Mutating a minibinder against an Rrf2 family transcriptional regulator

The most distinctive residue of this site is a tyrosine, set on a short helix alongside a phenylalanine and lysines, with an arginine-bearing loop nearby. The target is an Rrf2 family transcriptional regulator from Eubacteriales, possibly just one domain of it, and the binder is a 94-residue helical minibinder. Every structure and outcome here is computed, and none rests on a binding experiment.

Target sequence: MVITRETDYALRILRALLDGELHTVGEIAQAELLPQAFAYKILKKLEKAGLLEILRGTAGGCRLAADLSRTSLYDLMTAIGEHSSLSACMEPGYDCSWRSSHGGCGVHCRLLEIQRKLDAELRAHTLQEILSDP

Starting binder: GESREEEKEEILEELKDIVRDFFEFMYEDAEENMKNKGISGASLKKLVEKKVYDMMNEMKQFLREEGYSEEEIEEIMEILEKLAREYLEEFFNQ

Backbone model:
């Protein structure tokens, strides 16, 4: 699935941080109705990508660290290790026996054209516009 | 249909990954709390144990929302609770 549970939770976490203030993991989970246990993996990925910063310790929390008007949905998916591949044969390192034995694959080529259009659309939408209102 | 056992196995592996990531996060927090703020190891242990308890309850609720029976949930949680106990031992004995 292109929009996975991890992508959905990442969007919710960033939405909770739009005010630019420091929020605890518990506050984010409560506000966005997501399980707190499922947030920790995603928070580490978002921090590593520079989208938020984490202040450690009991007085710490999370706050936005990037300009979401300049961050695309594609960038977010990349940051959390998700990808928009339409099929297994779009994945890096996939070994297709049929393609190898037949010297190419027309289905692969046509899906690649569709993949490029999907990727372009994911890059065209910023997180700010996705997460802003109504 | 897809096999229910295959789906159950996939969710179990996802939840194991979440347990691992939780403890990696807690380890980084513990270093900050113990080395930089002087919080005692005993107090930190209780805090982490409470968070583990909360995590187990959240995972149970997630499994209920996914439609698993209480018997299936019990089987999955036995594995996850054992894994969490092993991580707790490593966390405070290393």
């Amino acid at each position: 699935m292109v929009i996975t549970r991890e992508t959905d939770y990442a969007l919710r976490i960033l939405r909770a941080l739009l005010d630019g203030e420091l929020h605890t993991v518990g506050e984010i989970a409560q506000a966005e109705l997501l399980p707190q246990a499922f947030a920790y993996k995603i928070l580490k990925k978002l921090e590593k990508a520079g989208l938020l910063e984490i202040l450690r310790g009991t007085a710490g929390g999370c706050r936005l660290a990037a300009d979401l008007s300049r961050t695309s949905l594609y960038d977010l998916m990349t940051a959390i290790g998700e990808h928009s591949s339409l099929s297994a044969c779009m994945e890096p390192g996939y070994d297709c026996s049929w393609r190898s034995s037949h010297g190419g694959c027309g289905v692969h080529c046509r899906l690649l054209e569709i993949q490029r259009k999907l990727d372009a659309e994911l890059r065209a939408h910023t997180l700010q516009e996705i997460l802003s209102d109504p | 249909g897809e096999s229910r056992e295959e789906e159950k196995e996939e969710i179990l592996e996802e939840l194991k990954d979440i347990v691992r990531d939780f403890f990696e996060f807690m380890y980084e927090d513990a270093e900050e709390n113990m080395k930089n703020k002087g919080i005692s190891g005993a107090s930190l242990k209780k805090l982490v144990e409470k968070k583990v308890y909360d995590m187990m309850n959240e995972m149970k609720q997630f499994l209920r929302e996914e439609g698993y029976s209480e018997e299936e949930i019990e089987e999955i949680m036995e594995i996850l609770e054992k894994l969490a106990r092993e991580y707790l031992e490593e966390f405070f004995n290393q």

That tyrosine is the target's Tyr40. The binder's first helix runs past Phe38, Tyr40 and Lys44 to the target's Arg56–Thr58 loop, while its second helix meets Pro35 through Phe38, plus Arg5. Each step mutates the binder and is compared with the working design, meaning the best one so far.

1. Asn33Glu changes a first-helix residue that rests against the target's Gly57 and hydrogen bonds to the backbone of Thr58. The result ranks better and becomes the working design. Glu33 keeps the backbone bond, adds another hydrogen bond to Thr58 and lies against that residue. The longer side chain probably reaches the loop's polar groups more easily.

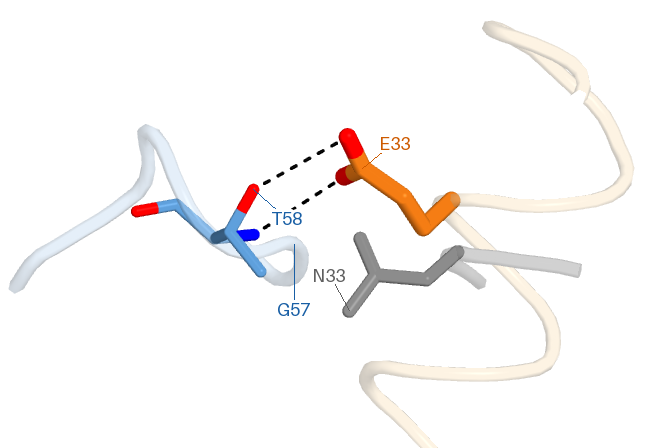
Asn33Glu beside the target's Gly57 and Thr58, with the old side chain in gray, the new one in orange and target residues in blue. Throughout, dashed lines are the polar contacts of just the one model drawn; only those that persist from model to model count as bonds in the text.

2. Glu32Tyr replaces a first-helix glutamate lying along the target's Arg56. This ranks worse and is dropped. Tyr32 still touches Arg56, but binder Glu33 loses the Thr58 contacts it just gained, and binder Asp21 loses a salt bridge to the target's Lys44. The cost may lie in these disturbed neighbors more than in the ring itself.

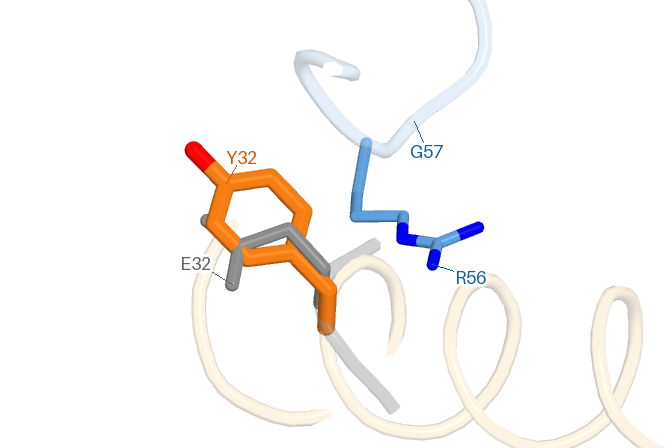
Glu32Tyr with the target's Arg56 and Gly57.

3. Ile18Trp/Phe25Glu/Glu28Tyr/Met55Glu spans both helices. In the first, Ile18 touches the target's Ala37 and Phe38, Phe25 nestles among Tyr40, Leu43, Lys44, Ile54 and Arg56, and Glu28 forms a salt bridge with Arg56. In the second, Met55 touches Ala37. The variant ranks far worse and is discarded. It has no reliably predicted placement on the target. Putting charges at hydrophobic contacts is a plausible cause, but this step cannot separate the mutations.

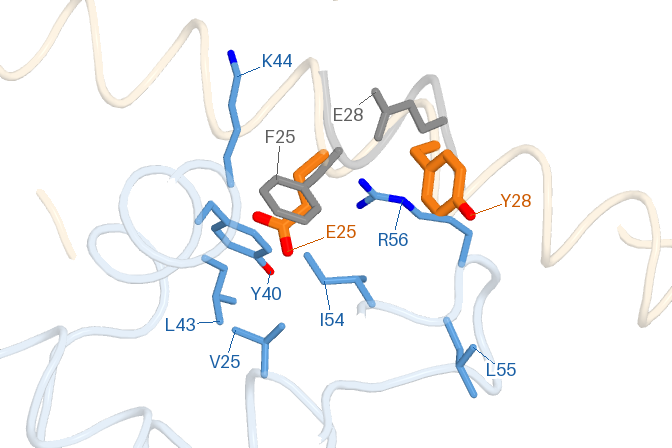
Phe25Glu and Glu28Tyr laid onto the earlier pose, near target residues including Tyr40, Ile54 and Arg56.

4. Phe25Gln acts alone on the ring that sits among the target's Tyr40, Leu43, Lys44, Ile54 and Arg56. It ranks far worse, so Phe25 stays. The binding mode becomes uncertain, which suggests that a flexible amide cannot replace a broad nonpolar face in this pocket.

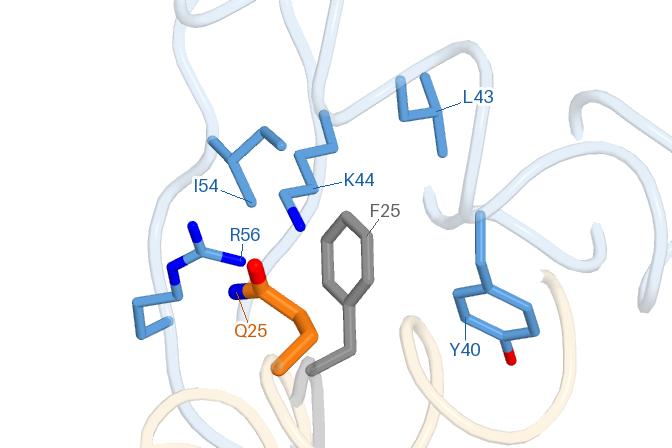
Phe25Gln laid onto the earlier pose, with the target's Tyr40, Leu43, Lys44, Ile54 and Arg56.

5. Glu24Pro swaps out a first-helix salt bridge to the target's Lys44. The ranking is about the same, and the working design is unchanged. Pro24 has no lasting target contact, and the binder shifts. Its Asp21 loses the target's Lys41 and Lys44, and its Phe25 leaves Ile54, while Glu14 and Ile18 pick up Lys41 and Phe22 reaches Gln36. Proline usually strains a helix, but here the gains may offset the losses.

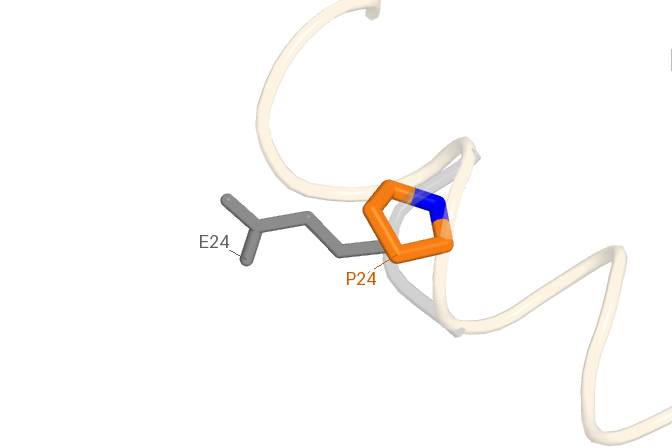
Glu24Pro, with the old binder laid onto the new pose and no target residue close enough to draw.

6. Lys51Arg alters a second-helix residue that only grazes the target's Gln36. Although the charge is conserved, the design ranks worse and is set aside. Arg51 makes no steady contact, and binder Ile18 gains one with the target's Lys41. These small changes do not explain the result.

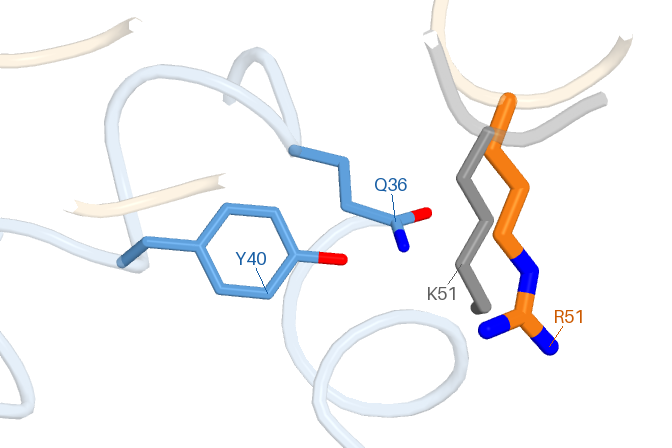
Lys51Arg near the target's Gln36 and Tyr40.

7. Ile18Trp, now by itself, enlarges the side chain that meets the target's Ala37 and Phe38. The outcome is a far worse ranking, and Ile18 is retained. No dependable pose emerges. The indole is probably too bulky to fit against the target helix, and this mutation could alone account for step 3.

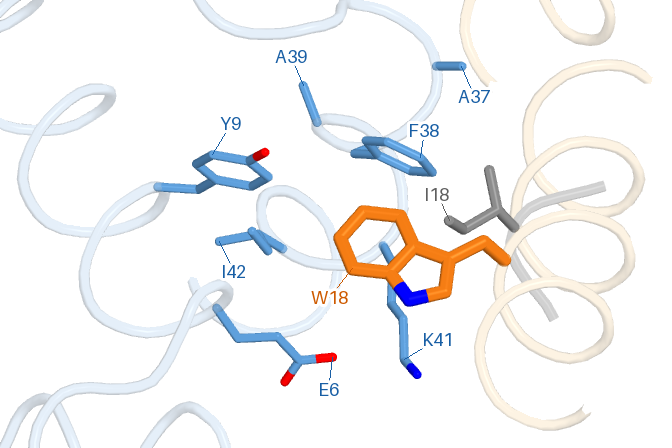
Ile18Trp among target residues including Ala37, Phe38, Lys41 and Ile42.

8. Phe25His puts a different ring into the pocket around the target's Tyr40, Leu43 and Ile54. It ranks far worse and is not kept. The prediction cannot settle on a placement. Histidine is smaller and more polar than phenylalanine, so the pocket appears to need hydrophobic area as well as aromaticity.

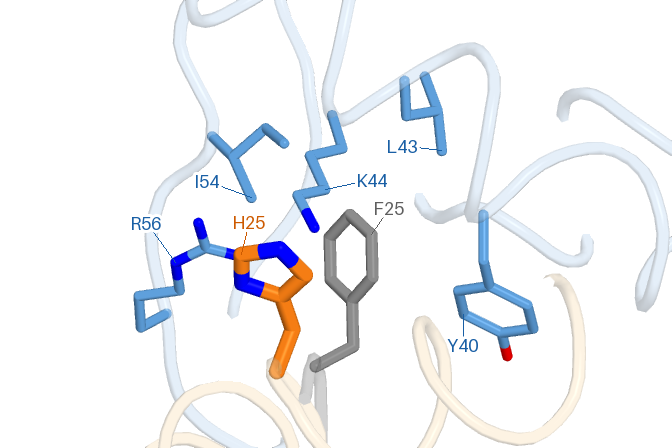
Phe25His laid onto the earlier pose, with the target's Tyr40, Leu43, Lys44, Ile54 and Arg56.

9. Phe25Glu/Glu28Asn/Met55Arg/Glu66Ala changes the pocket ring, the salt bridge to the target's Arg56, the contact with Ala37 and a second-helix salt bridge to Arg5. The combination ranks far worse and is dropped. Its pose is too uncertain to read contacts from. Given steps 4 and 8, losing Phe25 is probably enough, so little can be said about the other mutations.

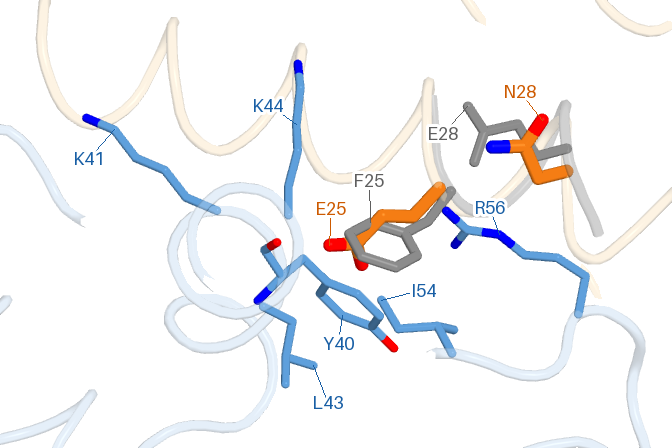
Phe25Glu and Glu28Asn laid onto the earlier pose, near target residues including Tyr40, Lys44, Ile54 and Arg56.

10. Glu28Asp shortens the acid that lies along the target's Arg56 and pairs with its charge. This one ranks worse, and Glu28 remains. Asp28 preserves both interactions, while the target's Lys41 trades contact with binder Asp21 for Ile18. The contacts offer no clear explanation, though aspartate's shorter reach and lower helix propensity may both count.

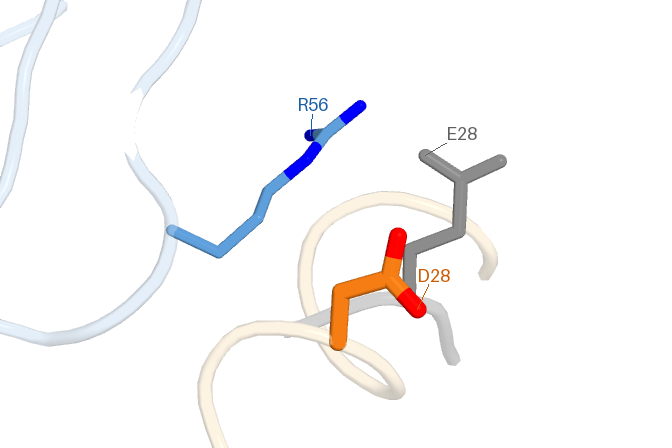
Glu28Asp with the target's Arg56.

11. Ile18Thr/Met26Asp/Glu28Lys/Asp29Gln falls entirely in the first helix. Ile18 meets the target's Ala37 and Phe38, Met26 brushes Tyr40, Glu28 pairs with Arg56, and Asp29 touches Gly57 and hydrogen bonds to its backbone. The set ranks far worse and goes no further. No trustworthy complex is predicted. A lysine facing Arg56 and reduced hydrophobic cover for Phe38 are both suspects, but neither is isolated.

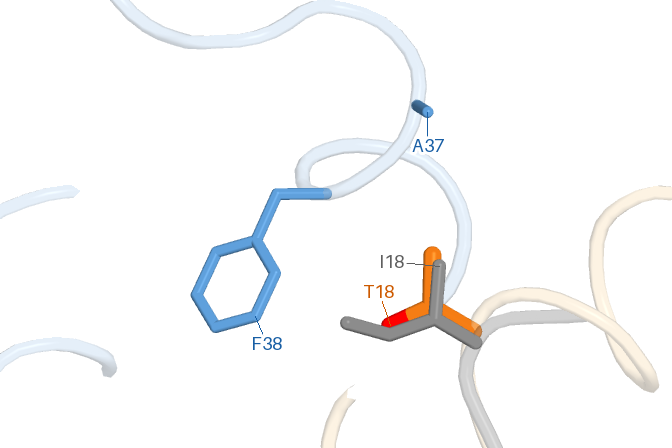
Ile18Thr beside the target's Ala37 and Phe38.

12. Asp21Ala trims a first-helix residue that touches the target's Lys41 and Lys44 and forms a salt bridge with the latter. The design ranks better, and Ala21 is carried forward. The alanine still touches Lys41. Binder Glu28 now pairs with Lys44, Glu24 lies against that lysine and Met26 settles onto Tyr40, although Ile18 loses Ala37. A small, helix-favoring residue likely lets the surfaces fit more closely while neighboring acids satisfy the lysine.

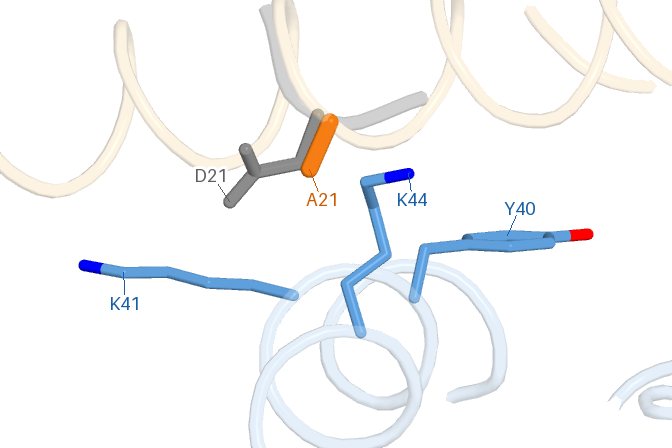
Asp21Ala with the target's Tyr40, Lys41 and Lys44.

13. Glu58Gln neutralizes a second-helix residue that rests on the target's Pro35 and hydrogen bonds to the backbone of Gln36 and Ala37. There is no real change in rank, so the working design keeps Glu58. Gln58 retains Pro35 and the Ala37 bond, loses the Gln36 bond and lies against Ala37. A negative charge seems unnecessary here.

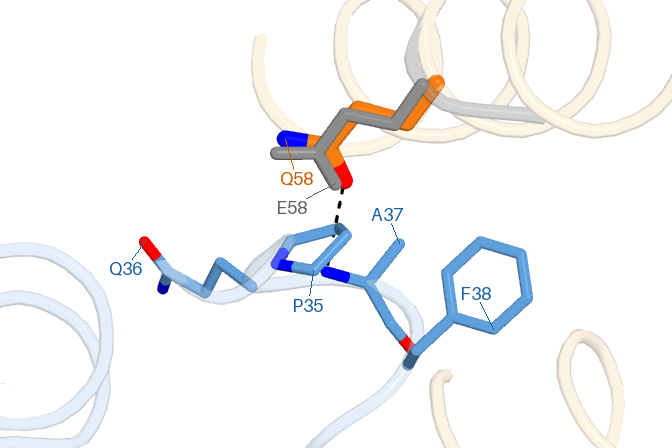
Glu58Gln beside the target's Pro35, Gln36, Ala37 and Phe38.

14. Met26His replaces the first-helix methionine lying against the target's Tyr40. It ranks better and joins the working design. His26 keeps that contact and adds a hydrogen bond to the tyrosine, while binder Glu24 eases away from the target's Lys44 and Phe25 from Leu43. The imidazole probably suits Tyr40 because it can engage both the ring and the hydroxyl.

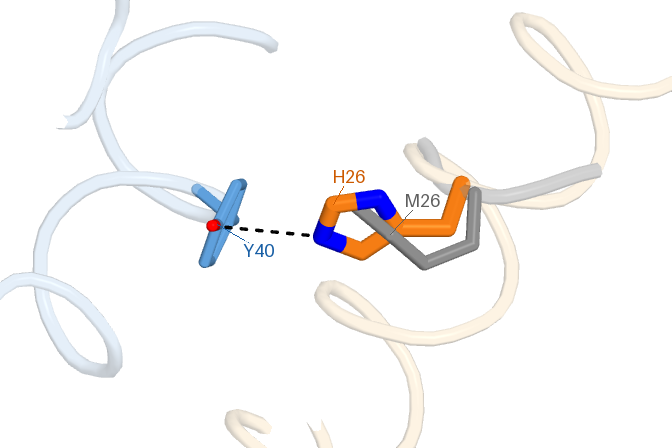
Met26His with the target's Tyr40.

15. Glu14Arg/Glu28Gln/Met55Leu/Glu66Phe involves both helices. Glu14 has no steady partner, Glu28 pairs with the target's Lys44 and Arg56, Met55 touches Ala37, and Glu66 pairs with Arg5. The variant ranks far worse and is rejected. It cannot be placed with confidence. Removing acids and adding an arginine opposite a basic surface is a likely cause, though no single mutation can be blamed.

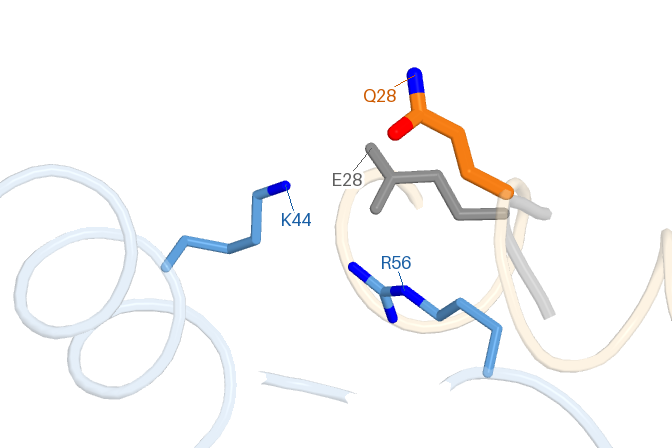
Glu28Gln laid onto the earlier pose, with the target's Lys44 and Arg56.

16. Glu28Asp/Asp29Ile/Glu32Ala/Glu66Arg changes the acids that meet the target's Lys44 and Arg56, the Gly57 backbone, Arg56 again, and Arg5, respectively. Together they rank far worse, leaving the working design as it is. Asp28 holds Arg56 but not Lys44, Ile29 has no stable contact, Ala32 just skims Gly57, and Arg66 brings positive charge close to Arg5. Hydrogen bonds from binder His26 to Tyr40 and from Glu33 to Thr58 also vanish. Weaker charge pairing and a looser hold on the loop probably add up.

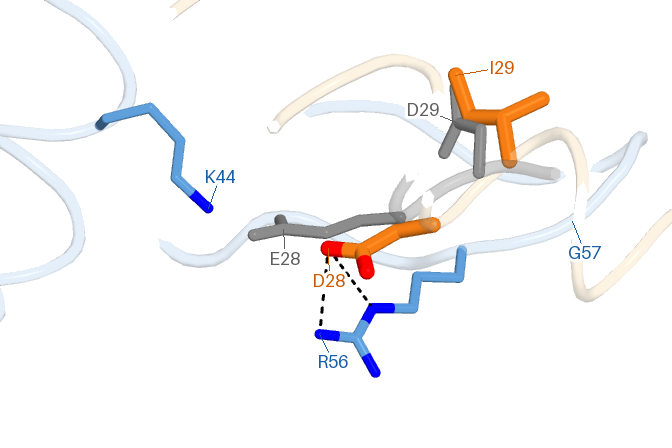
Glu28Asp and Asp29Ile near the target's Lys44, Arg56 and Gly57.

17. Phe25Tyr/Glu32Tyr/Leu44Ile/Glu58Gln alters the ring now touching the target's Val25, Tyr40 and Ile54, the glutamate along Arg56, a second-helix leucine with no steady target contact, and the glutamate at Pro35, Gln36 and Ala37. The result ranks better, and all four mutations are kept. Tyr25 preserves the pocket contacts and adds a backbone hydrogen bond with Arg56. Tyr32 covers Arg56 and Gly57, Ile44 stays off the interface, and Gln58 behaves as in step 13. Binder Met59 gains the target's Phe38, while binder Lys37 loses a hydrogen bond to Thr58. Tyr25 is an appealing explanation but is never tested alone. Glu32Tyr ranks worse in step 2, so it either depends on context or is outweighed here.

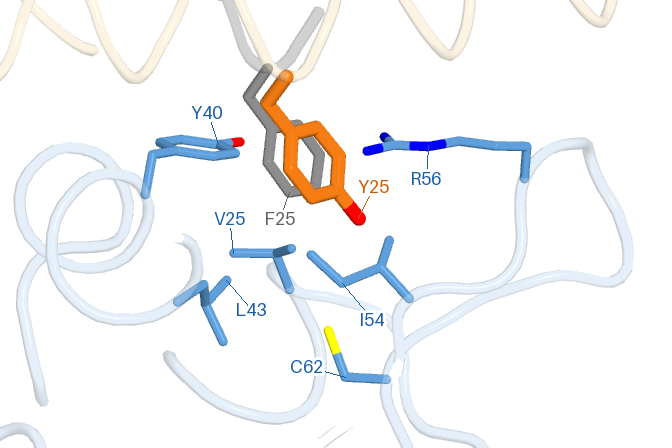
Phe25Tyr among the target's Val25, Tyr40, Leu43, Ile54, Arg56 and Cys62.

18. Leu15Thr/Tyr32Asp/Gln58Leu/Phe62Tyr changes residues on both helices. Leu15 touches the target's Phe38, Tyr32 covers Arg56 and Gly57, Gln58 meets Pro35 and bonds to Ala37, and Phe62 lies against Arg5 and Phe38. This ranks far worse and is not adopted. Thr15 and Asp32 make no lasting contacts, and Leu58 touches only Gln36. Tyr62 hydrogen bonds to Arg5 and touches Pro35 and Phe38, but binder Asp29 loses a salt bridge to Arg56. The losses around Phe38 and the loop probably outweigh the new contacts.

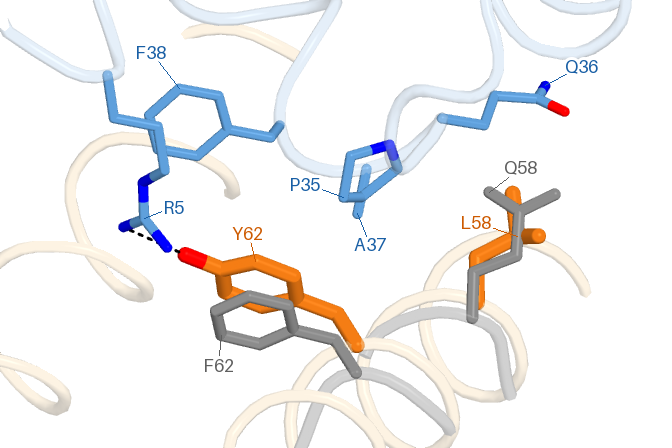
Phe62Tyr and Gln58Leu near the target's Arg5 and Pro35 through Phe38, with the old binder laid onto the new pose.

The best design overall comes from step 17 and carries Asp21Ala/Phe25Tyr/Met26His/Glu32Tyr/Asn33Glu/Leu44Ile/Glu58Gln. It ranks far better than the start, and its interface is predicted with confidence.

Final binder: GESREEEKEEILEELKDIVRAFFEYHYEDAEYEMKNKGISGASIKKLVEKKVYDMMNQMKQFLREEGYSEEEIEEIMEILEKLAREYLEEFFNQ

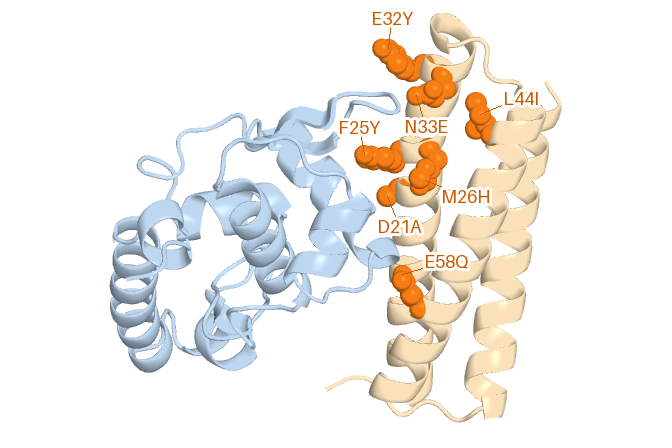
The whole final complex, with the target in pale blue, the binder in pale orange and side chains that differ from the start as orange spheres.

For this target, the predictions favor a large aromatic residue, tyrosine or phenylalanine, at binder position 25, against the target's Val25, Tyr40 and Ile54. They also favor histidine at 26 to hydrogen bond with Tyr40, and a small alanine at 21. The target's Phe38 is covered by the binder's hydrophobic Leu15, Ile18, Met59 and Phe62, while position 58 accepts glutamate or glutamine against the Ala37 backbone.

Around that core, the favored designs answer the target's positive charges with acids: binder Asp17 for Lys41, Glu24 for Lys44, Glu28 and Asp29 for Arg56, and Glu66 for Arg5. Not all these pairs are individually tested, and the Glu24 bridge appears dispensable. Glutamate at 33 is preferred to asparagine for holding the target's Thr58.

The predictions argue against glutamine, histidine or glutamate at binder position 25, tryptophan at 18, aspartate at 28 and arginine at 51. They also disfavor combinations that strip the acids facing the target's arginines or put positive charge in their place.